Client: My target is an HNH endonuclease family protein from Gammaproteobacteria, possibly just one domain of it. Its sequence is: MVRQKCSGIRRSYLALLEKIDNELSMAADNETQKSVSFKQAKLESVSLKKWAEIRMYFSENHGTRFEHYWFQKLEFLLWKSYQPEWKDNPRFKKYRITAKNSVEHVYPQQEEYQRYLDKEILDSFGNLVLLSPGENSAYSNQAVGKKKIDFDAKPVFDSLKLKAIFETRQAADEAWGKEQISQHQQEMLKVLDAHYIE

My starting design is an 87-residue minibinder: MTAREMMANIQEAASNGEYGLALLLMMQSASIIDLDDPIFLDVKRVISDIIREVLRKNPGKFGGRSLREYWRELRELDRERRAIARE

A model of the two together, with the target as the first chain:
């Protein structure tokens, strides 16, 4: 009885926080409507239109100018979506969202073996992750395969987006180029779509 | 990571004006922390500060009434949480 009441309150608490976060994220993106004067029963339809506008933002190549919030929101959504499979995994249980401030290229701009990709590919959302400055320094301009080896050796995940990049379906010995970057970007956008559309 | 450490991260994000991050940290923390933990008083205070600052900086943008309604809902949930913690 008490456990059922606590579970219901936790759910209501999280739902309220999520409503506040969604409303703020839609407004804080500089694509907010300055003329939003009615916040009544039409909120759902407005939110769907605003997500369609924000969704187009991810098709643009912003490089290190991508807003940190969207990486952080994606980390939270991935954390929720991974719970069924990963909740008992020691490495995942230690994962927490923290204040990271460095938007970094997984395939580096100045790759250590001088194997370059087009700037359009490098600066796409699919090739970017949010890291701490210390994590960024450790990865440096290493080839993607070396970054994966370093990532796999760590006792905690640097980022769940980076985990998604380095999982077995994107093995270290496979190329991390235009096709793989694009596929990863679409997978991450599906996570966001599932949250905002459904 | 302890509840205290999680709250310190939330407070730091809020003090830096990173309110989106602070809310995401709160949602993750609220999924993990026991509901009888006194740290929920600090969560309530941080949310109140975020709502107040957002309304101050963006008059009319969010329909300040709706954010105040979310604040009222949070206060009611916190009262209910405290009532259950008292048994």
């Amino acid at each position: 009885m008490v456990r059922q009441k606590c579970s219901g309150i936790r759910r209501s608490y999280l739902a309220l926080l999520e409503k506040i976060d969604n409303e703020l994220s839609m407004a804080a993106d500089n694509e907010t409507q300055k003329s939003v004067s009615f916040k009544q029963a039409k909120l759902e339809s407005v939110s769907l239109k605003k997500w369609a506008e924000i969704r187009m933002y991810f098709s643009e190549n912003h490089g290190t100018r991508f807003e940190h919030y969207w990486f952080q929101k994606l980390e939270f959504l991935l954390w929720k979506s991974y719970q069924p499979e990963w909740k008992d995994n020691p490495r995942f249980k230690k994962y927490r969202i923290t204040a990271k401030n460095s938007v970094e290229h997984v395939y580096p701009q100045q790759e250590e073996y001088q194997r370059y990709l087009d700037k359009e590919i490098l600066d796409s959302f699919g090739n970017l992750v949010l890291l701490s400055p210390g994590e960024n320094s450790a990865y440096s301009n290493q080839a993607v395969g070396k970054k994966k080896i370093d990532f796999d050796a760590k006792p905690v995940f640097d980022s769940l987006k980076l985990k998604a990049i380095f999982e077995t379906r994107q093995a270290a010995d496979e190329a991390w180029g235009k096709e793989q970057i694009s596929q990863h970007q679409q997978e991450m956008l599906k996570v966001l779509d599932a949250h905002y559309i459904e | 990571m302890t509840a205290r450490e999680m709250m310190a991260n939330i407070q730091e994000a809020a003090s830096n004006g990173e309110y989106g991050l602070a809310l995401l940290l709160m949602m993750q923390s609220a999924s993990i922390i026991d509901l009888d933990d006194p740290i929920f008083l600090d969560v309530k205070r941080v949310i109140s500060d975020i709502i107040r600052e957002v309304l101050r900086k963006n008059p009319g943008k969010f329909g300040g009434r709706s954010l105040r309604e979310y604040w009222r809902e949070l206060r009611e949930l916190d009262r209910e949480r405290r009532a259950i913690a008292r048994e």

Where does it sit?

Consultant: It lies along the target helix bearing Y13, L16, L17 and I20, and reaches a neighboring patch around target F76, W79 and I97. Every structure and binding verdict here comes from computation rather than experiment.

Client: The first trial is Q28R+L67D. Binder Q28 packs against target F76, W79, R96 and I97 and hydrogen-bonds to I97's backbone; binder L67 has no steady contact. Does this raise predicted binding?

Consultant: It doesn't; it lowers it sharply, leaving no reliable pose. Arginine may fit poorly beside target R96, or aspartate may destabilize the binder's fourth helix.

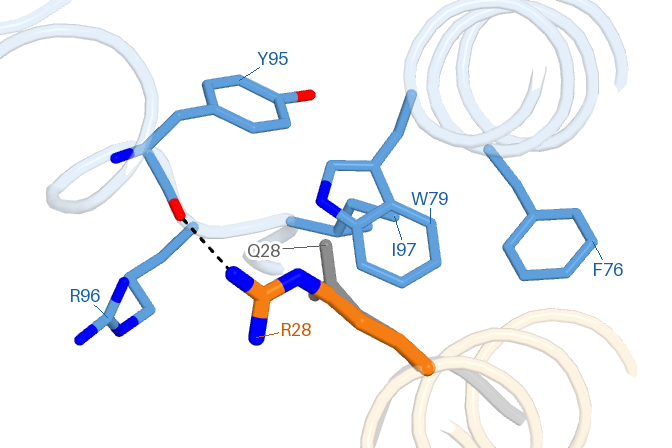
Q28R near target F76, W79, R96 and I97, with the old side chain gray, the new one orange and target residues blue. Here and below, any dashes link polar atoms that lie close in one sampled model; only those that persist from model to model count as bonds in the text.

Client: Should I32K+L74M go into affinity maturation? Binder I32 rests on target W79 and R96, and binder L74 on target Y13 and L16.

Consultant: No; it seems to undermine predicted binding. Methionine keeps leucine's partners, but lysine only grazes target R10, and binder M1 and S31 lose their packing. Lost hydrophobic cover over target W79 is a plausible cause.

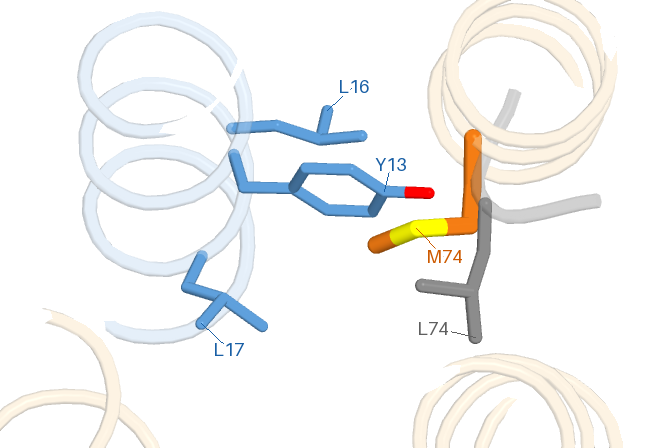
L74M beside target Y13, L16 and L17.

Client: Binder V43 brushes target Y13, and binder G63 has no steady partner. Tell me plainly whether V43L+G63H helps or harms.

Consultant: Neither, really, in the predictions. Leucine still only brushes target Y13 and histidine finds no partner, so the interface hardly changes.

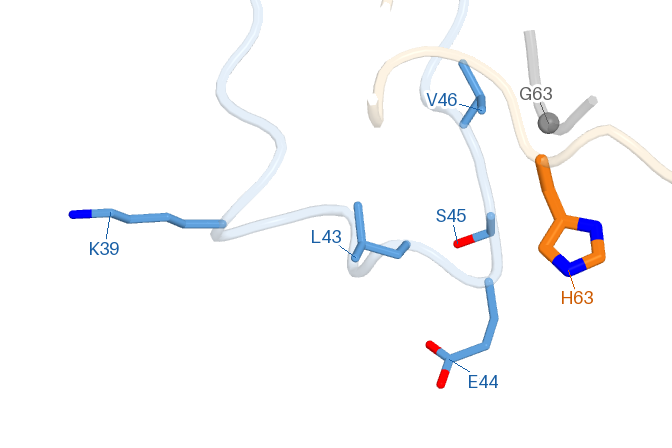
G63H with target K39, L43 and V46.

Client: Binder L21 packs against target Q72 and A99. Is predicted binding preserved, improved or reduced following L21Y+G63D?

Consultant: Reduced. Tyrosine adds packing on target I97 and T98 and hydrogen bonds to the T98 and A99 backbone, while aspartate stays unengaged. These contacts don't explain the decline.

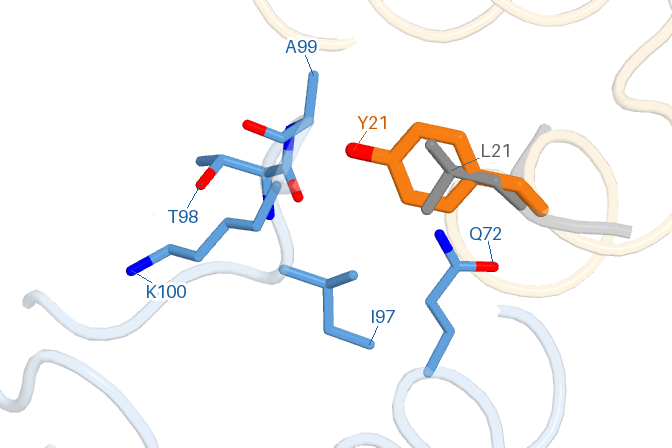
L21Y near target Q72, I97, T98 and A99.

Client: Binder L24 sits against target Y69, Q72, K73 and F76, and binder E73 against target L16. Is L24V+E73D an improvement over the best design so far?

Consultant: No, it's predicted to be on par. Valine trades target Y69 and F76 for I97, and aspartate only skims target L16. Small packing gains elsewhere may compensate.

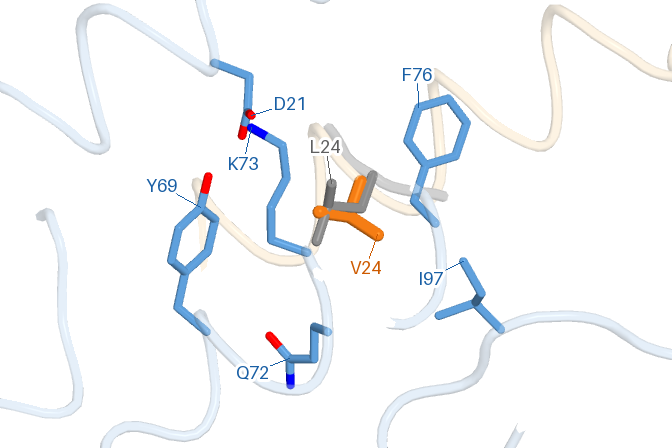
L24V among target Y69, Q72, K73, F76 and I97.

Client: Binder M27 contacts target L17, E18, D21 and F76; binder L77 contacts target S12, Y13 and L16. Does M27W+L77W bind more tightly?

Consultant: No, less tightly, as modelled. Binder W27 keeps the same partners, while W77 leaves target S12 and L16, retains Y13, and packs and hydrogen-bonds with I9. Either ring may be too bulky.

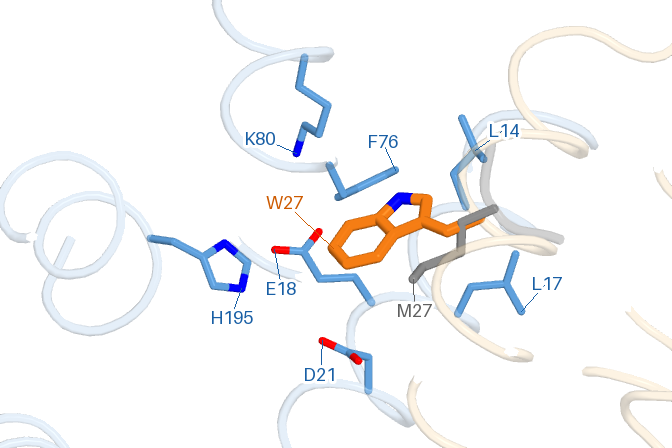
M27W beside target L17, E18, D21 and F76.

Client: Say whether N9L+L77M raises predicted binding. Binder N9 grazes target T98, and L77 has the partners just described.

Consultant: It doesn't; it lowers it. Binder L9 makes no steady contact, and M77 keeps leucine's partners. Since tryptophan also accompanies a decline, position 77 may prefer leucine's shape, though neither trial isolates it.

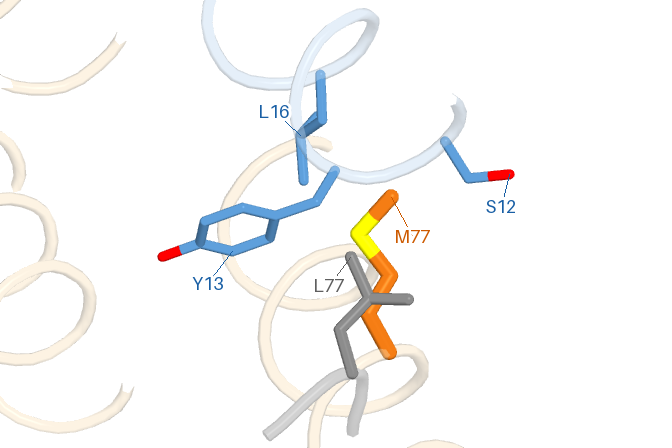
L77M against target S12, Y13 and L16.

Client: Should I take I32Q+R82E forward? Binder I32 covers target W79 and R96; binder R82 has no steady contact.

Consultant: No; predicted binding seems to suffer. Glutamine only skims those target residues, glutamate finds no partner, and binder M1 and S31 lose contacts again. Together with the lysine result, this suggests position 32 needs a hydrophobic side chain.

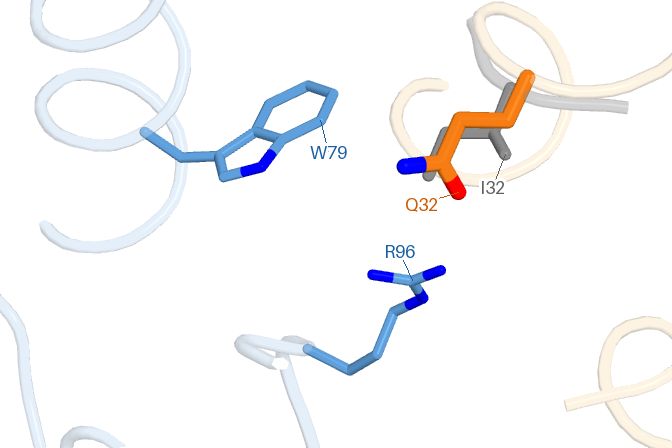
I32Q beside target W79 and R96.

Client: Binder A30 packs on target Y13 and its backbone hydrogen-bonds to target R10; binder K61 is unengaged. Does A30L+K61F help or harm?

Consultant: It helps predicted binding, and this becomes the best design so far. Leucine keeps the hydrogen bond and packs on target L17, while phenylalanine meets target E23, L24, A27 and V46. Burying that largely nonpolar patch probably contributes, but I can't divide the credit.

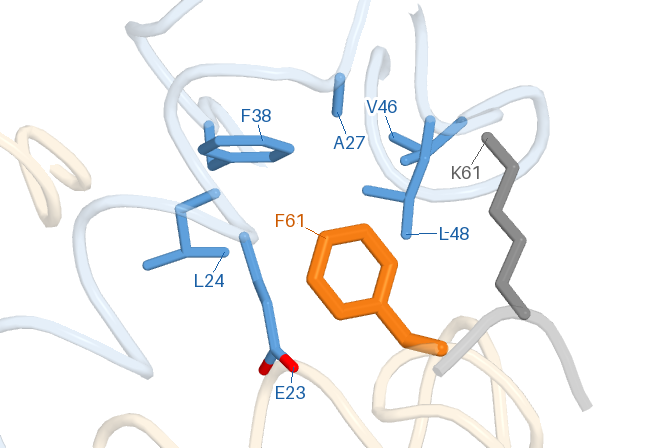
K61F near target E23, L24, A27 and V46, with the old binder laid onto the new pose.

Client: Keeping those mutations, binder Y19 rests on target F38 and binder I50 grazes target L24. Does Y19L+I50V preserve, improve or reduce predicted binding?

Consultant: It reduces it. Leucine only brushes target L24 and F38, valine loses touch, and binder K57 leaves target L43. The smaller side chains may loosen this edge.

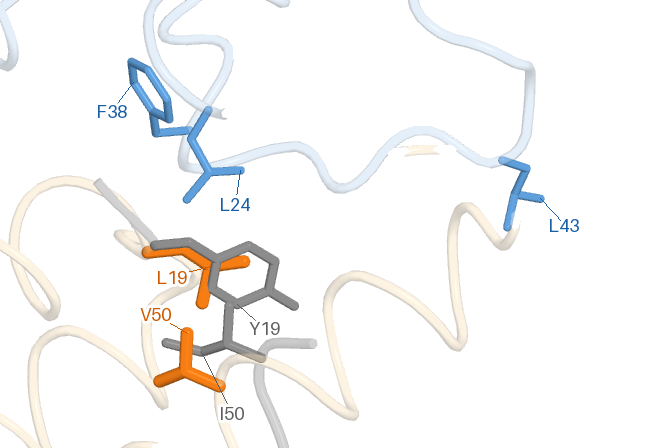
Y19L+I50V near target L24, F38 and L43.

Client: Binder K44 has no steady partner, and binder N58 skims target L43 and V46. Does K44L+N58F improve on the best design so far?

Consultant: Yes, it's a predicted improvement, and both mutations carry forward. Leucine packs against target I9 and Y13, and phenylalanine against target F38 and A41. Binder D34 also gains a salt bridge to target R3. Both mutations put nonpolar side chains against nonpolar surface, which likely helps.

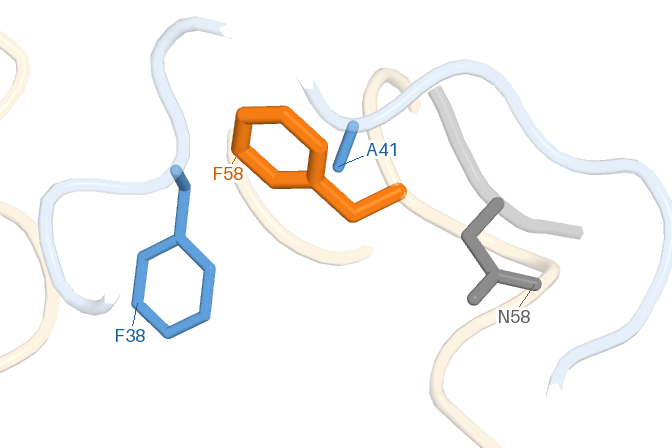
N58F beside target F38 and A41, with the old binder laid onto the new pose.

Client: On that design, does G20E+L55R bind more tightly? Binder G20 grazes target D21, F38 and Y69; binder L55 grazes target I20.

Consultant: No, about as tightly, by prediction. Glutamate packs on target L24, S37 and F38, hydrogen-bonding to the last two, while arginine has no partner. Lost packing on target Q72, Y69 and A27 may cancel the gains.

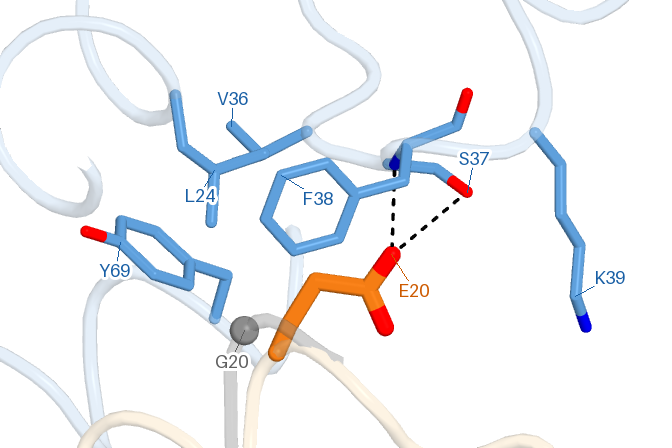
G20E near target L24, S37 and F38.

Client: Binder Y19 lies on target F38, and binder D36 forms a salt bridge with target R3. Does Y19R+D36E raise predicted binding?

Consultant: It doesn't; it stays flat. Glutamate keeps the bridge, although binder D34 loses its own, and arginine only brushes target Q33. The tyrosine's contact looks dispensable.

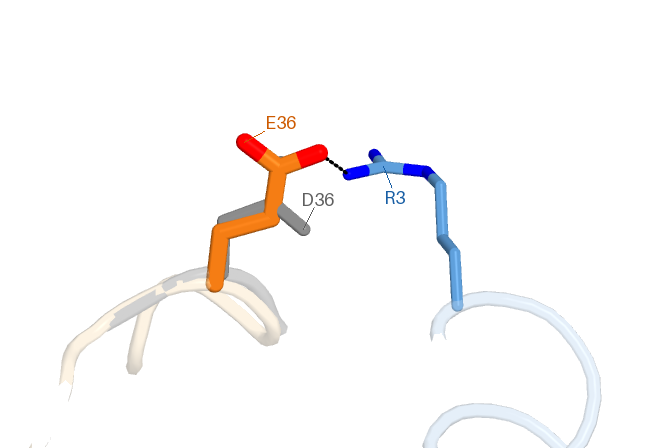
D36E beside target R3.

Client: Should L44M+E73W go into maturation? Binder L44 contacts target I9 and Y13; binder E73 packs on target L16 and pairs with target K19.

Consultant: Optional; predicted binding seems unaffected. Methionine keeps both partners and adds target R10. Tryptophan gives up the salt bridge but covers target A15, L16 and K19 and hydrogen-bonds to S12, perhaps an even exchange.

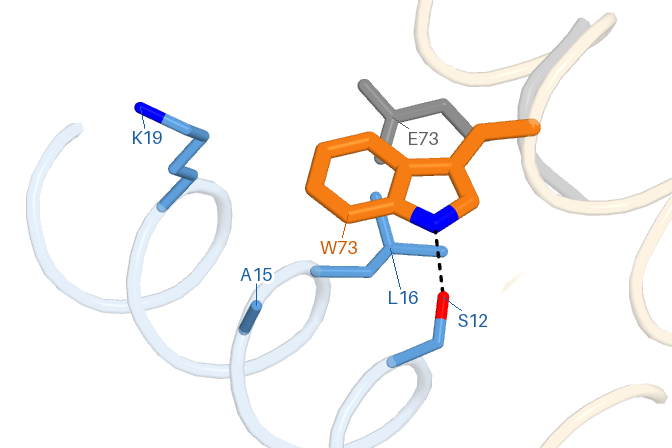
E73W against target S12, A15, L16 and K19.

Client: Binder Y19 touches target F38, and binder S31 target W79. Plainly, does Y19Q+S31A help or harm?

Consultant: Neither, as computed. Alanine still meets target W79, and glutamine has no steady partner. Tolerance of glutamine and arginine here casts suspicion on I50V for the earlier decline, without proving it.

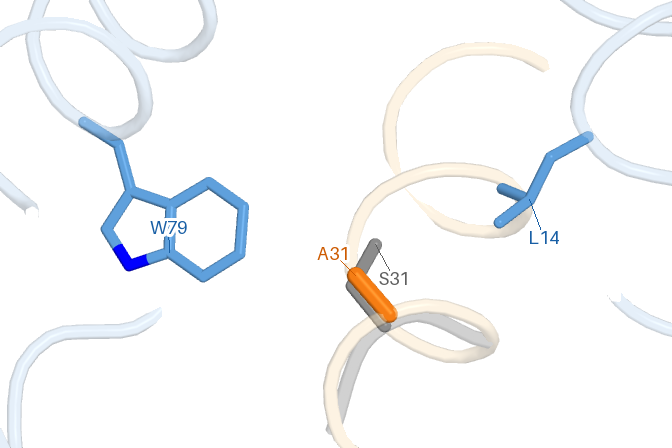
S31A near target L14 and W79.

Client: Binder Y70 packs on target L16, K19 and I20 and hydrogen-bonds to E23; binder E73 meets target L16 and K19. Is predicted binding preserved, improved or reduced following Y70R+E73M?

Consultant: Preserved. Arginine keeps the packing and forms a salt bridge with target E23, but sits near the like charge of target K19. Methionine packs on target L16 and K19 without a bridge. The gains and losses probably balance.

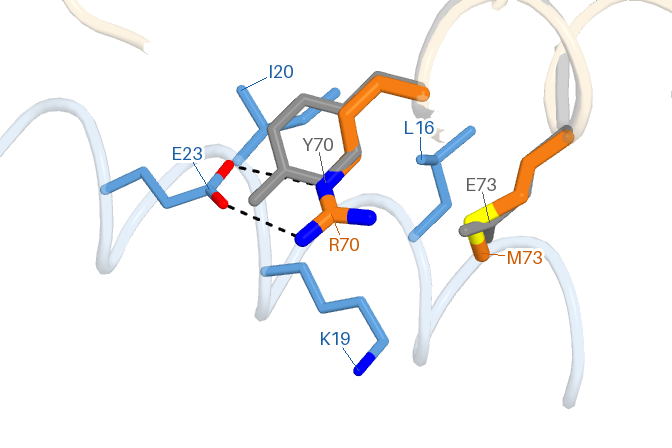
Y70R+E73M near target L16, K19, I20 and E23.

Client: Which design is best overall?

Consultant: The one carrying A30L+K44L+N58F+K61F, predicted to bind far better than the start, with a confidently modelled interface: MTAREMMANIQEAASNGEYGLALLLMMQSLSIIDLDDPIFLDVLRVISDIIREVLRKFPGFFGGRSLREYWRELRELDRERRAIARE

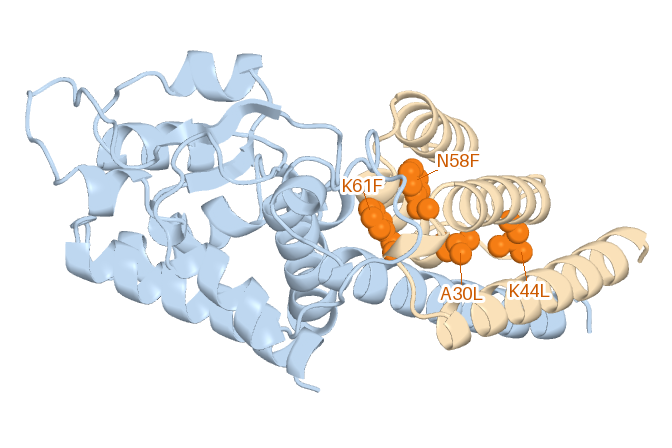
The final complex, target pale blue and binder pale orange, with side chains that differ from the start as orange spheres.

Client: So what does this target want?

Consultant: The predictions favor broad hydrophobic coverage. That means leucine at binder 30 against target L14, leucine or methionine at binder 44 against target I9 and Y13, and phenylalanines at binder 58 and 61 over target F38, A41, L24 and V46.

They also favor retaining binder Q28 for its backbone hydrogen bond, I32 over target W79, and M27 and L77 along the target helix. Acidic side chains near target R3 look compatible, while binder 19 and 73 accept varied chemistry.

The changes to avoid are polar replacements at binder 32, arginine at 28, bulky rings at 21, 27 or 77, and possibly trimming I50. All mutations come in pairs, so these preferences are inferences, and extra contacts alone don't ensure better predicted binding.